The target is a (2Fe-2S) ferredoxin domain-containing protein from Chloroflexota.

Target sequence: MTDETNEDLSEARAEAERRGVGDYGRHVFICTGPDCTTPEEGTAAWTRLKRAVGELNARDDEPPIYRTKVGCLRICESGPVAVVYPEGRWYAGLDPEALDRVIAEDLGEGRPVPEHLIGENPLSLED

Starting minibinder sequence: GSFEFPEDGALIKVRIDRIVDTEEAVDVVVTMRNVDPDDALYFAFMAANYIRADQGYPRSKYPKLQISVSQEGDAVRARLRFIRRPQ

Modelled complex:
Amino acid sequence: MTDETNEDLSEARAEAERRGVGDYGRHVFICTGPDCTTPEEGTAAWTRLKRAVGELNARDDEPPIYRTKVGCLRICESGPVAVVYPEGRWYAGLDPEALDRVIAEDLGEGRPVPEHLIGENPLSLED
Amino acid sequence: GSFEFPEDGALIKVRIDRIVDTEEAVDVVVTMRNVDPDDALYFAFMAANYIRADQGYPRSKYPKLQISVSQEGDAVRARLRFIRRPQ
């Protein structure tokens, strides 16, 4: 009884640890779904974000950034749409230049990019 | 040893070539296959995360990581230097 349930979760827990769950300081979610953007634009945005986050994390001067591609963030307008936590900064209209600015200024330096910011809802628990 | 991890539908293969433990750091040298050289640092960081978890180099004891990469034939070689916290 317990063996089947625990074994399934044990592998998932091990993989989460290997992926750095519990060890990152910021989490960016980007919507690349069809109601948000075209498939080509979505794939390009994800590929760009993936490479950029890898470069930022390799600098090792801040806690790592975790990244997730999602199908919908429920803002189905002016995609791609992204949100950065724990700051809760929501961005839209993330064409390549806008995405590059969010990467450099927000993910890289911790500064908002007001021209693309559509909302804020910080999720701050402790320092 | 060796391990693999999936990334965007590809299976990245990592072989640990050497582990050198010194007073200041642990150096882990790996060879990675099926890696686009333009993404070498990204995949080296991912491999380092797996090594931290599986080989026992958590950030609480090894807070700093230095990565160097080089092309070696059709593979990417990486030196992952896990630097100990000062006592």
């Amino acid at each position: 009884m317990t063996d089947e349930t625990n074994e399934d979760l044990s592998e998932a827990r091990a993989e989460a640890e290997r992926r750095g769950v519990g060890d990152y300081g910021r989490h960016v979610f980007i919507c690349t779904g069809p109601d948000c953007t075209t498939p080509e634009e979505g794939t390009a945005a994800w590929t760009r974000l993936k490479r950029a986050v890898g470069e930022l994390n390799a600098r090792d001067d801040e806690p790592p950034i975790y990244r997730t591609k999602v199908g919908c963030l429920r803002i189905c307008e002016s995609g791609p749409v992204a949100v950065v936590y724990p700051e809760g900064r929501w961005y839209a209209g993330l064409d390549p230049e806008a995405l590059d600015r969010v990467i450099a200024e927000d993910l890289g330096e911790g500064r908002p990019v007001p021209e693309h910011l559509i909302g804020e809802n910080p999720l701050s628990l402790e320092d | 040893g060796s391990f693999e991890f999936p990334e965007d539908g590809a299976l990245i293969k990592v072989r640990i070539d050497r582990i050198v433990d010194t007073e200041e750091a642990v150096d882990v040298v790996v060879t990675m296959r099926n890696v686009d050289p333009d993404d070498a640092l990204y995949f080296a960081f991912m491999a380092a995360n797996y090594i931290r978890a599986d080989q026992g180099y958590p950030r609480s004891k090894y807070p700093k990581l230095q990565i160097s990469v080089s092309q070696e034939g059709d593979a990417v070689r990486a030196r992952l230097r896990f630097i100990r916290r000062p006592q």

All structures and binding effects here are computational predictions, with no experimental measurement behind them.

## Position 42

What is the expected binding outcome of Y42Q? Probably much improved binding. Tyr42, in the binder's first helix, lies against the target's Lys50, Gly54 and Arg67 and hydrogen-bonds to Arg67. Glutamine keeps that bond and the Lys50 contact. Elsewhere, the binder's Met46 eases off target Arg19, and its Arg59 loses a salt bridge to target Asp23. Lost contacts hardly explain a gain, but a slimmer polar side chain may fit this charged patch better. This mutant becomes the parent sequence, the design on which further substitutions are made.

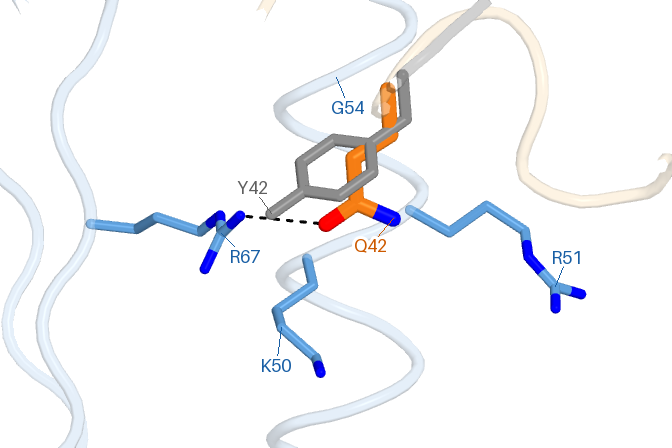
Y42Q beside target Lys50, Arg51, Gly54 and Arg67, with the old side chain gray, the new one orange and target residues blue. Only one of the repeated predictions is pictured each time, with dashes for its possible hydrogen bonds; the text follows the consensus of the predictions, so the two can differ.

## Positions 59 and 67

Is the R59I+I67V mutant worse at binding than the parent sequence? Yes, it is predicted to be far worse. The binder's Arg59 reaches from a loop to target Asp23 and Pro64, while its Ile67, in the fourth strand, rests on target Ala58. The mutant has no reliably modelled position on the target. Losing a positive charge near Asp23 could be responsible, as could shortening the side chain over Ala58.

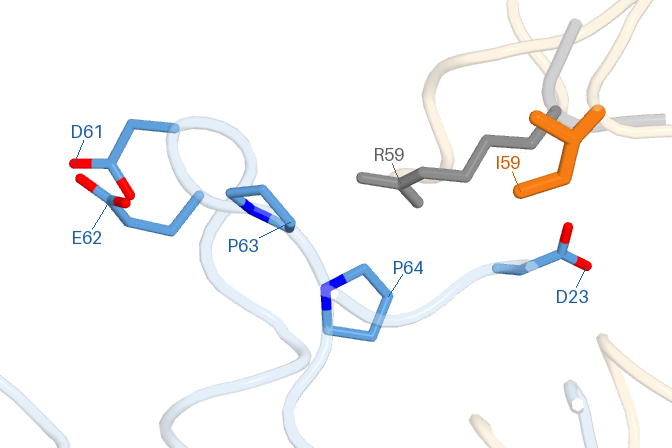
R59I with target Asp23, Asp61, Glu62, Pro63 and Pro64.

## Positions 49 and 59

Would N49D+R59Y help or hurt the interaction? It should hurt badly. The binder's Asn49, in the first helix, only grazes target Arg18, Arg19 and Gly20. Aspartate might seem a good match for those arginines, but the mutant also replaces the binder's Arg59 with an uncharged ring near target Asp23. No convincing complex emerges, and we cannot divide the blame.

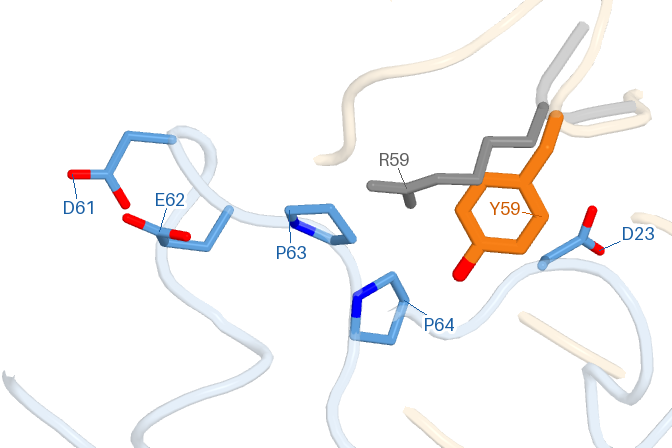
R59Y with target Asp23, Asp61, Glu62, Pro63 and Pro64.

## Position 50

Is Y50L a gain, a loss or neutral for binding? A large predicted loss. The binder's Tyr50, in the first helix, hydrogen-bonds to target Glu15 and leans on target Arg18. With leucine, the binder's placement becomes uncertain. Leucine has neither a hydroxyl nor a flat aromatic face, which suggests that a merely hydrophobic side chain is not enough here.

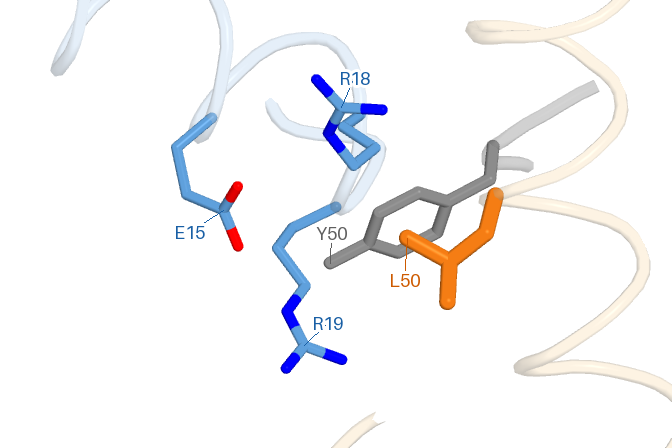
Y50L with target Glu15, Arg18 and Arg19.

## Position 46

Relative to the parent sequence, would M46Q raise or lower binding? Raise it, the prediction says. Met46, in the binder's first helix, just brushes target Arg19 and Arg67, and glutamine touches Arg18 and Arg19 as lightly. The new bonds form elsewhere: the binder's Asp8 gains a hydrogen bond to target Trp46 and a salt bridge to Lys69, and its Asp36 pairs with target Arg51. A polar amide may let the binder settle better among these arginines. M46Q joins the parent sequence.

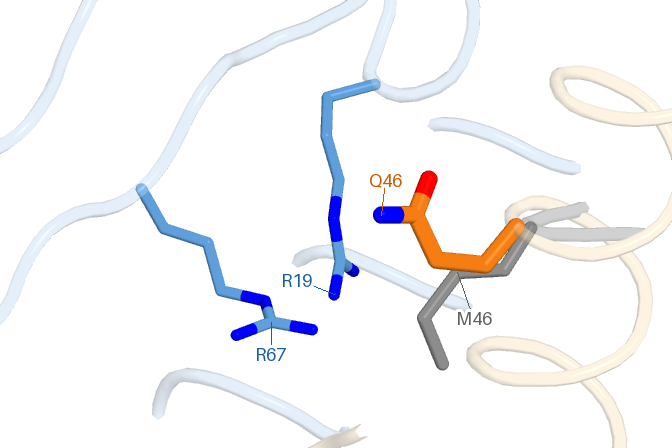
M46Q with target Arg19 and Arg67.

## Position 42 again

What binding outcome should we expect from Q42Y? Probably much diminished binding. Tyrosine keeps the hydrogen bond to target Arg67 and the contact with Lys50, and again adds packing on Gly54 and Arg67, while the binder's Asp38 comes away from target Arg51. Glutamine has now outperformed tyrosine in two backgrounds, so touching more of the target locally need not make a better design.

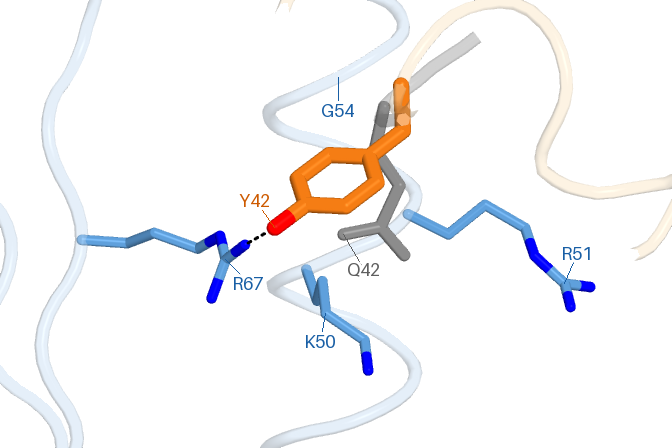
Q42Y with target Lys50, Arg51, Gly54 and Arg67.

## Positions 54 and 66

Does D54G+Q66N bind worse than the parent sequence? Yes, it is predicted to. The binder's Asp54, in the first helix, lies along target Arg18 and forms a salt bridge with it, and glycine gives up both interactions. Gln66, in the binder's fourth strand, has no lasting contact, and asparagine only skims target Asp60. The binder's Asn49 gains a hydrogen bond to the backbone of target Arg19, apparently too little to compensate. The lost salt bridge is the likelier cause, though it is not tested alone.

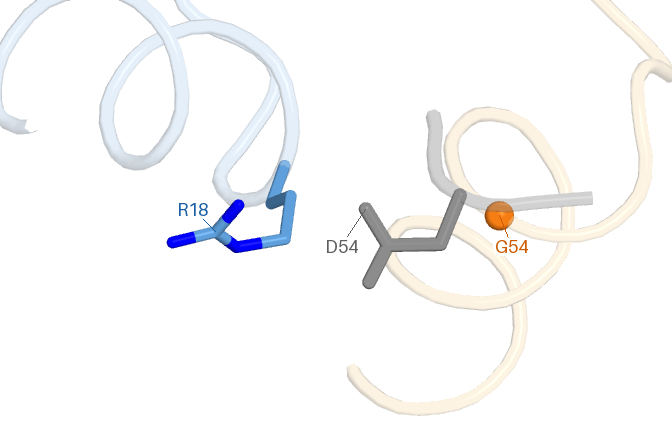
D54G with target Arg18.

## Position 41

Would L41F help or hurt binding? Hurt, according to the model. Leu41, in the binder's first helix, sits against target Glu55 and Ala58, and phenylalanine meets the same residues. The contacts therefore do not explain the drop, although a rigid ring may fit less comfortably against this target helix.

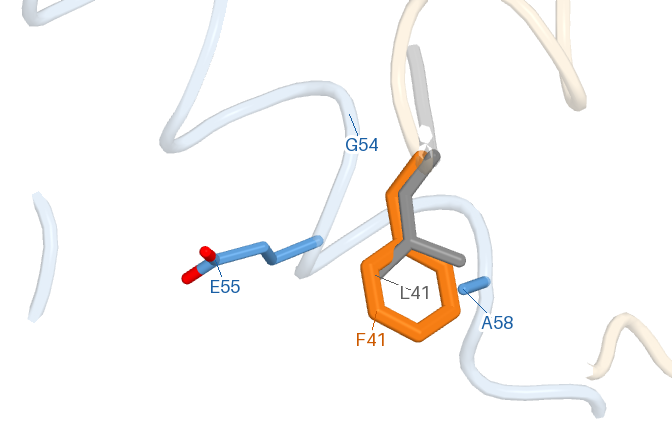
L41F with target Gly54, Glu55 and Ala58.

## Position 8

Does D8V count as a gain, a loss or neutral? A heavy loss in predicted binding. From a loop, the binder's Asp8 hydrogen-bonds to target Trp46, packs against Lys50 and forms salt bridges with Lys50 and Lys69. Valine's side chain can make none of those polar bonds, and the mutant finds no dependable binding position. The carboxylate appears to be an anchor.

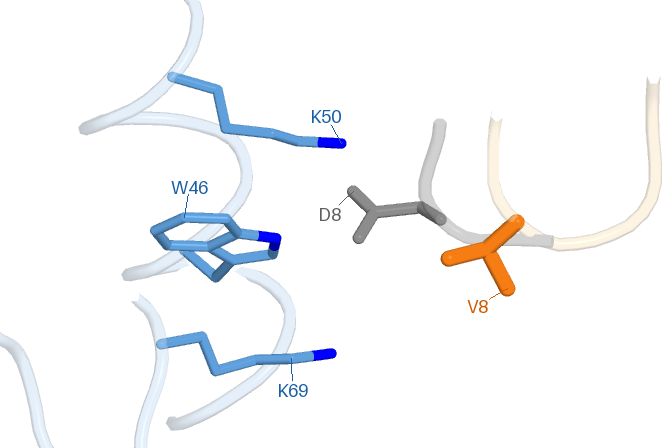
D8V with target Trp46, Lys50 and Lys69.

## Positions 42 and 59

Compared with the parent sequence, should Q42W+R59N raise or lower binding? Lower it sharply, most likely. The binder's Gln42 touches target Lys50 and hydrogen-bonds to Arg67. Its Arg59 rests on target Pro64 and, in this parent, again has a salt bridge to Asp23. The mutant cannot be placed with confidence. Tryptophan's bulk fits the trouble seen with tyrosine, but the missing arginine could equally be responsible.

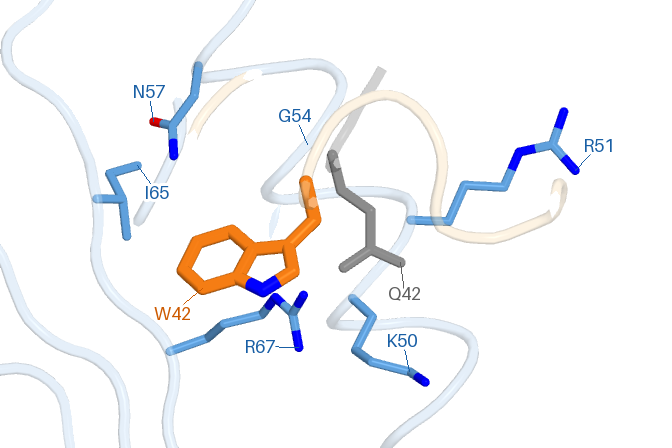
Q42W with target Lys50, Arg51, Gly54, Asn57, Ile65 and Arg67.

## Position 7

What is the expected effect of E7D? Probably unchanged binding. Glu7, in the binder's first strand, forms salt bridges with target Arg19 and Arg67. The shorter aspartate pairs with target Lys50 instead, and the binder's Gln46 picks up a hydrogen bond to Arg19. With several positive partners nearby, either acid seems to serve. The parent sequence keeps Glu7.

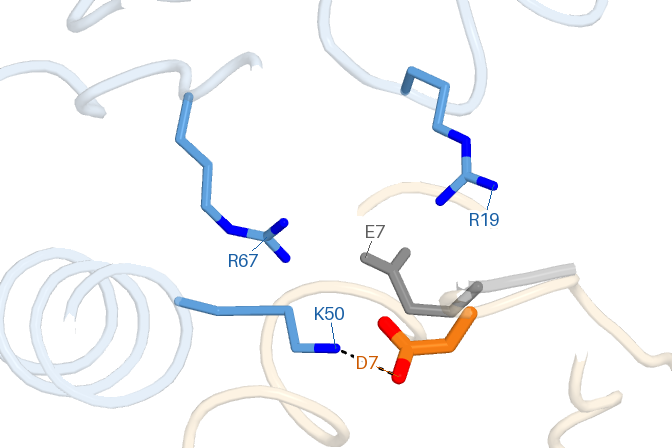
E7D with target Arg19, Lys50 and Arg67.

## Position 67

Is I67K a worse binder than the parent sequence? Yes, far worse in the prediction. The binder's Ile67 makes a nonpolar contact with target Ala58, and lysine leaves the complex without a credible arrangement. A flexible, charged side chain may be a poor partner for alanine's methyl group, or it may unsettle the binder's own strand.

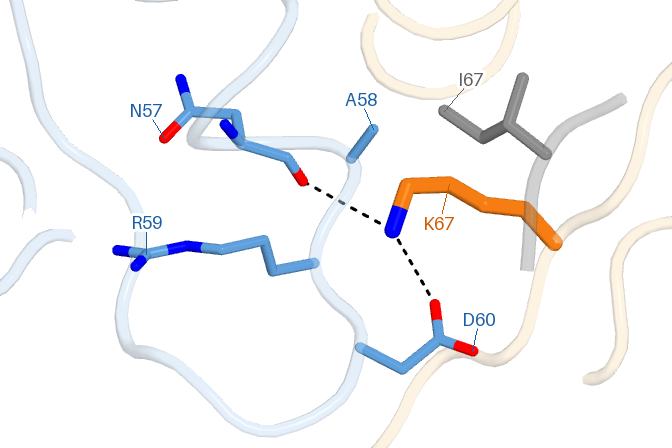
I67K with target Asn57, Ala58, Arg59 and Asp60.

## Positions 7 and 41

Would E7D+L41Y help or hurt the interaction? It is expected to hurt. The binder's Asp7 again trades target Arg19 and Arg67 for Lys50, while its Tyr41 touches target Glu55 and Ala58 as leucine does. Since E7D alone is about neutral, suspicion falls on tyrosine. Together with the phenylalanine result, this suggests that position 41 prefers leucine to a ring.

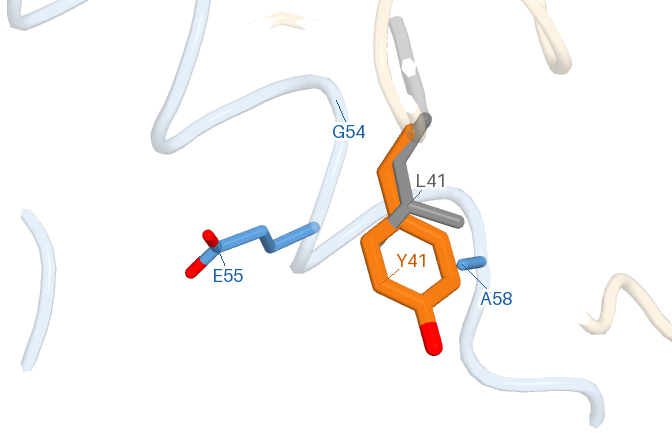
L41Y with target Gly54, Glu55 and Ala58.

## Positions 13 and 42

Is K13R+Q42D a gain, a loss or neutral? A predicted gain. At binder position 42, aspartate turns the hydrogen bond with target Arg67 into a salt bridge and packs on Gly54 instead of Lys50. The binder's Gln46 also gains a hydrogen bond to target Arg19, and its Tyr50 adds packing on Glu15. Position 13, in the second strand, makes no stable target contact as lysine or arginine. The new charge pair is a plausible explanation, though no mutant isolates it. Both substitutions enter the parent sequence.

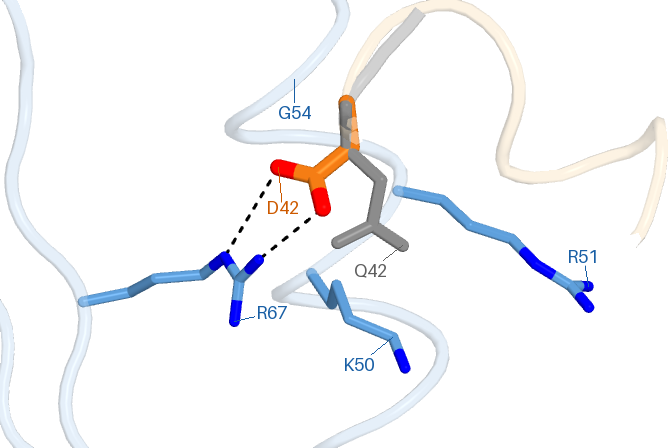
Q42D with target Lys50, Arg51, Gly54 and Arg67.

## Position 7 again

Would E7R be expected to raise or lower binding relative to the parent sequence? Lower it greatly, most likely. The binder's Glu7 pairs with target Arg19 and Arg67, whereas arginine brings a positive charge close to Lys50 and Arg67. The binder's Asp8 also loses its bonds to target Trp46 and Lys69, and its Gln46 lets go of Arg19. Repulsion at one position seems to disturb the surrounding network.

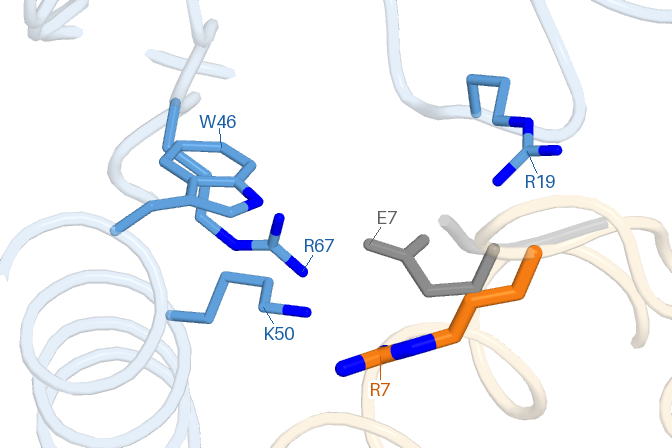
E7R with target Arg19, Trp46, Lys50 and Arg67.

## Positions 7 and 8

What is the likely binding outcome of E7Q+D8E? Probably diminished binding. The binder's neutral Gln7 has only glancing contact with target Arg19 and Arg67, the former salt-bridge partners. Its Glu8 holds on to target Trp46 and Lys50 but exchanges Lys69 for Arg67. The binder's Asp39 gains a salt bridge to Lys50, yet its Asp42, Tyr50 and Lys64 lose packing on target Gly54, Glu15 and Asp60, respectively. Either the missing charge or the longer acid could be at fault.

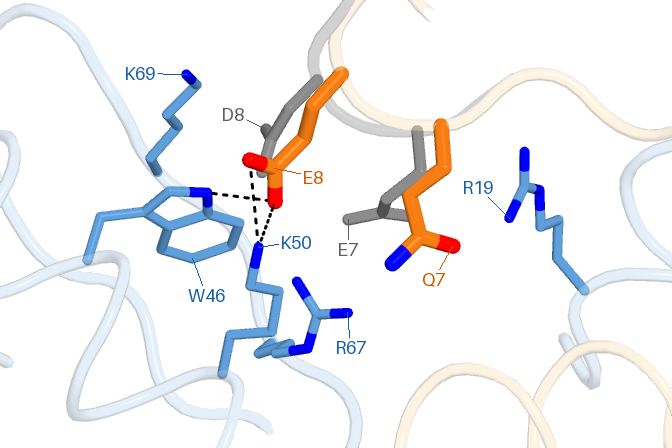
E7Q+D8E with target Arg19, Trp46, Lys50, Arg67 and Lys69.

## Positions 39 and 55

Is D39A+Q55N worse at binding than the parent sequence? No, it is predicted to be better. Asp39, in a binder loop, has a salt bridge to target Arg51, and alanine drops it while still touching that arginine. Position 55, in the binder's first helix, has no persistent target contact before or after. The binder's Asp42 gains packing on target Lys50, while its Lys64 leaves target Asp60. These shifts do not clearly explain the gain or say which substitution earns it. Both are kept.

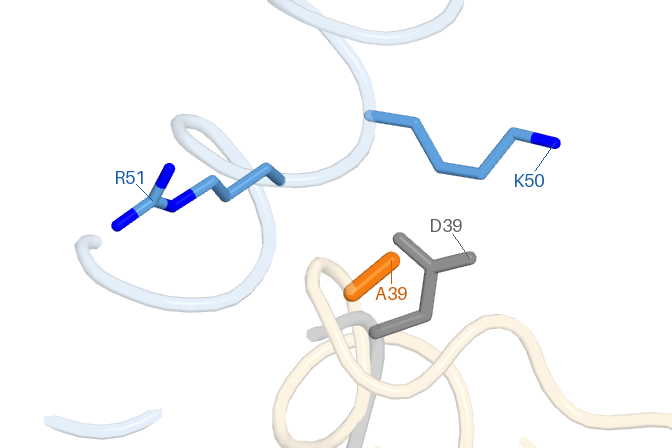
D39A with target Lys50 and Arg51.

## What the target wants

This last mutant is the best design overall. It differs from the start by K13R+D39A+Y42D+M46Q+Q55N, has a confidently modelled interface and is predicted to bind far better.

Final sequence: GSFEFPEDGALIRVRIDRIVDTEEAVDVVVTMRNVDPDAALDFAFQAANYIRADNGYPRSKYPKLQISVSQEGDAVRARLRFIRRPQ

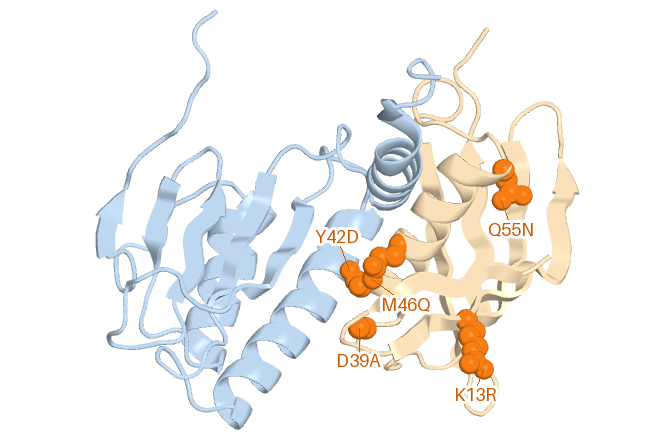
The final complex, with the target pale blue, the binder pale orange and side chains that differ from the start as orange spheres.

The predictions favor acids facing the target's positive patch. In the final model, the binder's Glu7 pairs with Lys50 and Arg67, its Asp8 with Lys50 and Lys69, and its Asp42 with Arg67. Asp8 also hydrogen-bonds to target Trp46. Position 7 accepts either acid, and position 42 seems to suit a compact polar side chain. Not every salt bridge is needed, since alanine serves at position 39.

Along the binder's first helix, they favor Gln46 bonding to target Arg19, Tyr50 meeting Glu15 and Arg18, and probably Asp54 pairing with Arg18. Leucine at 41 and isoleucine at 67 are the preferred nonpolar residues near target Ala58. Arg59, against target Asp23 and Pro64, looks worth keeping, although it is only ever replaced alongside another substitution. The binder's Pro6, Phe45, Ala53 and Leu65 also contact the target but remain untested.

The predictions argue against positive charge at 7 or 67, valine at 8, leucine at 50, and aromatic rings at 41 or 42.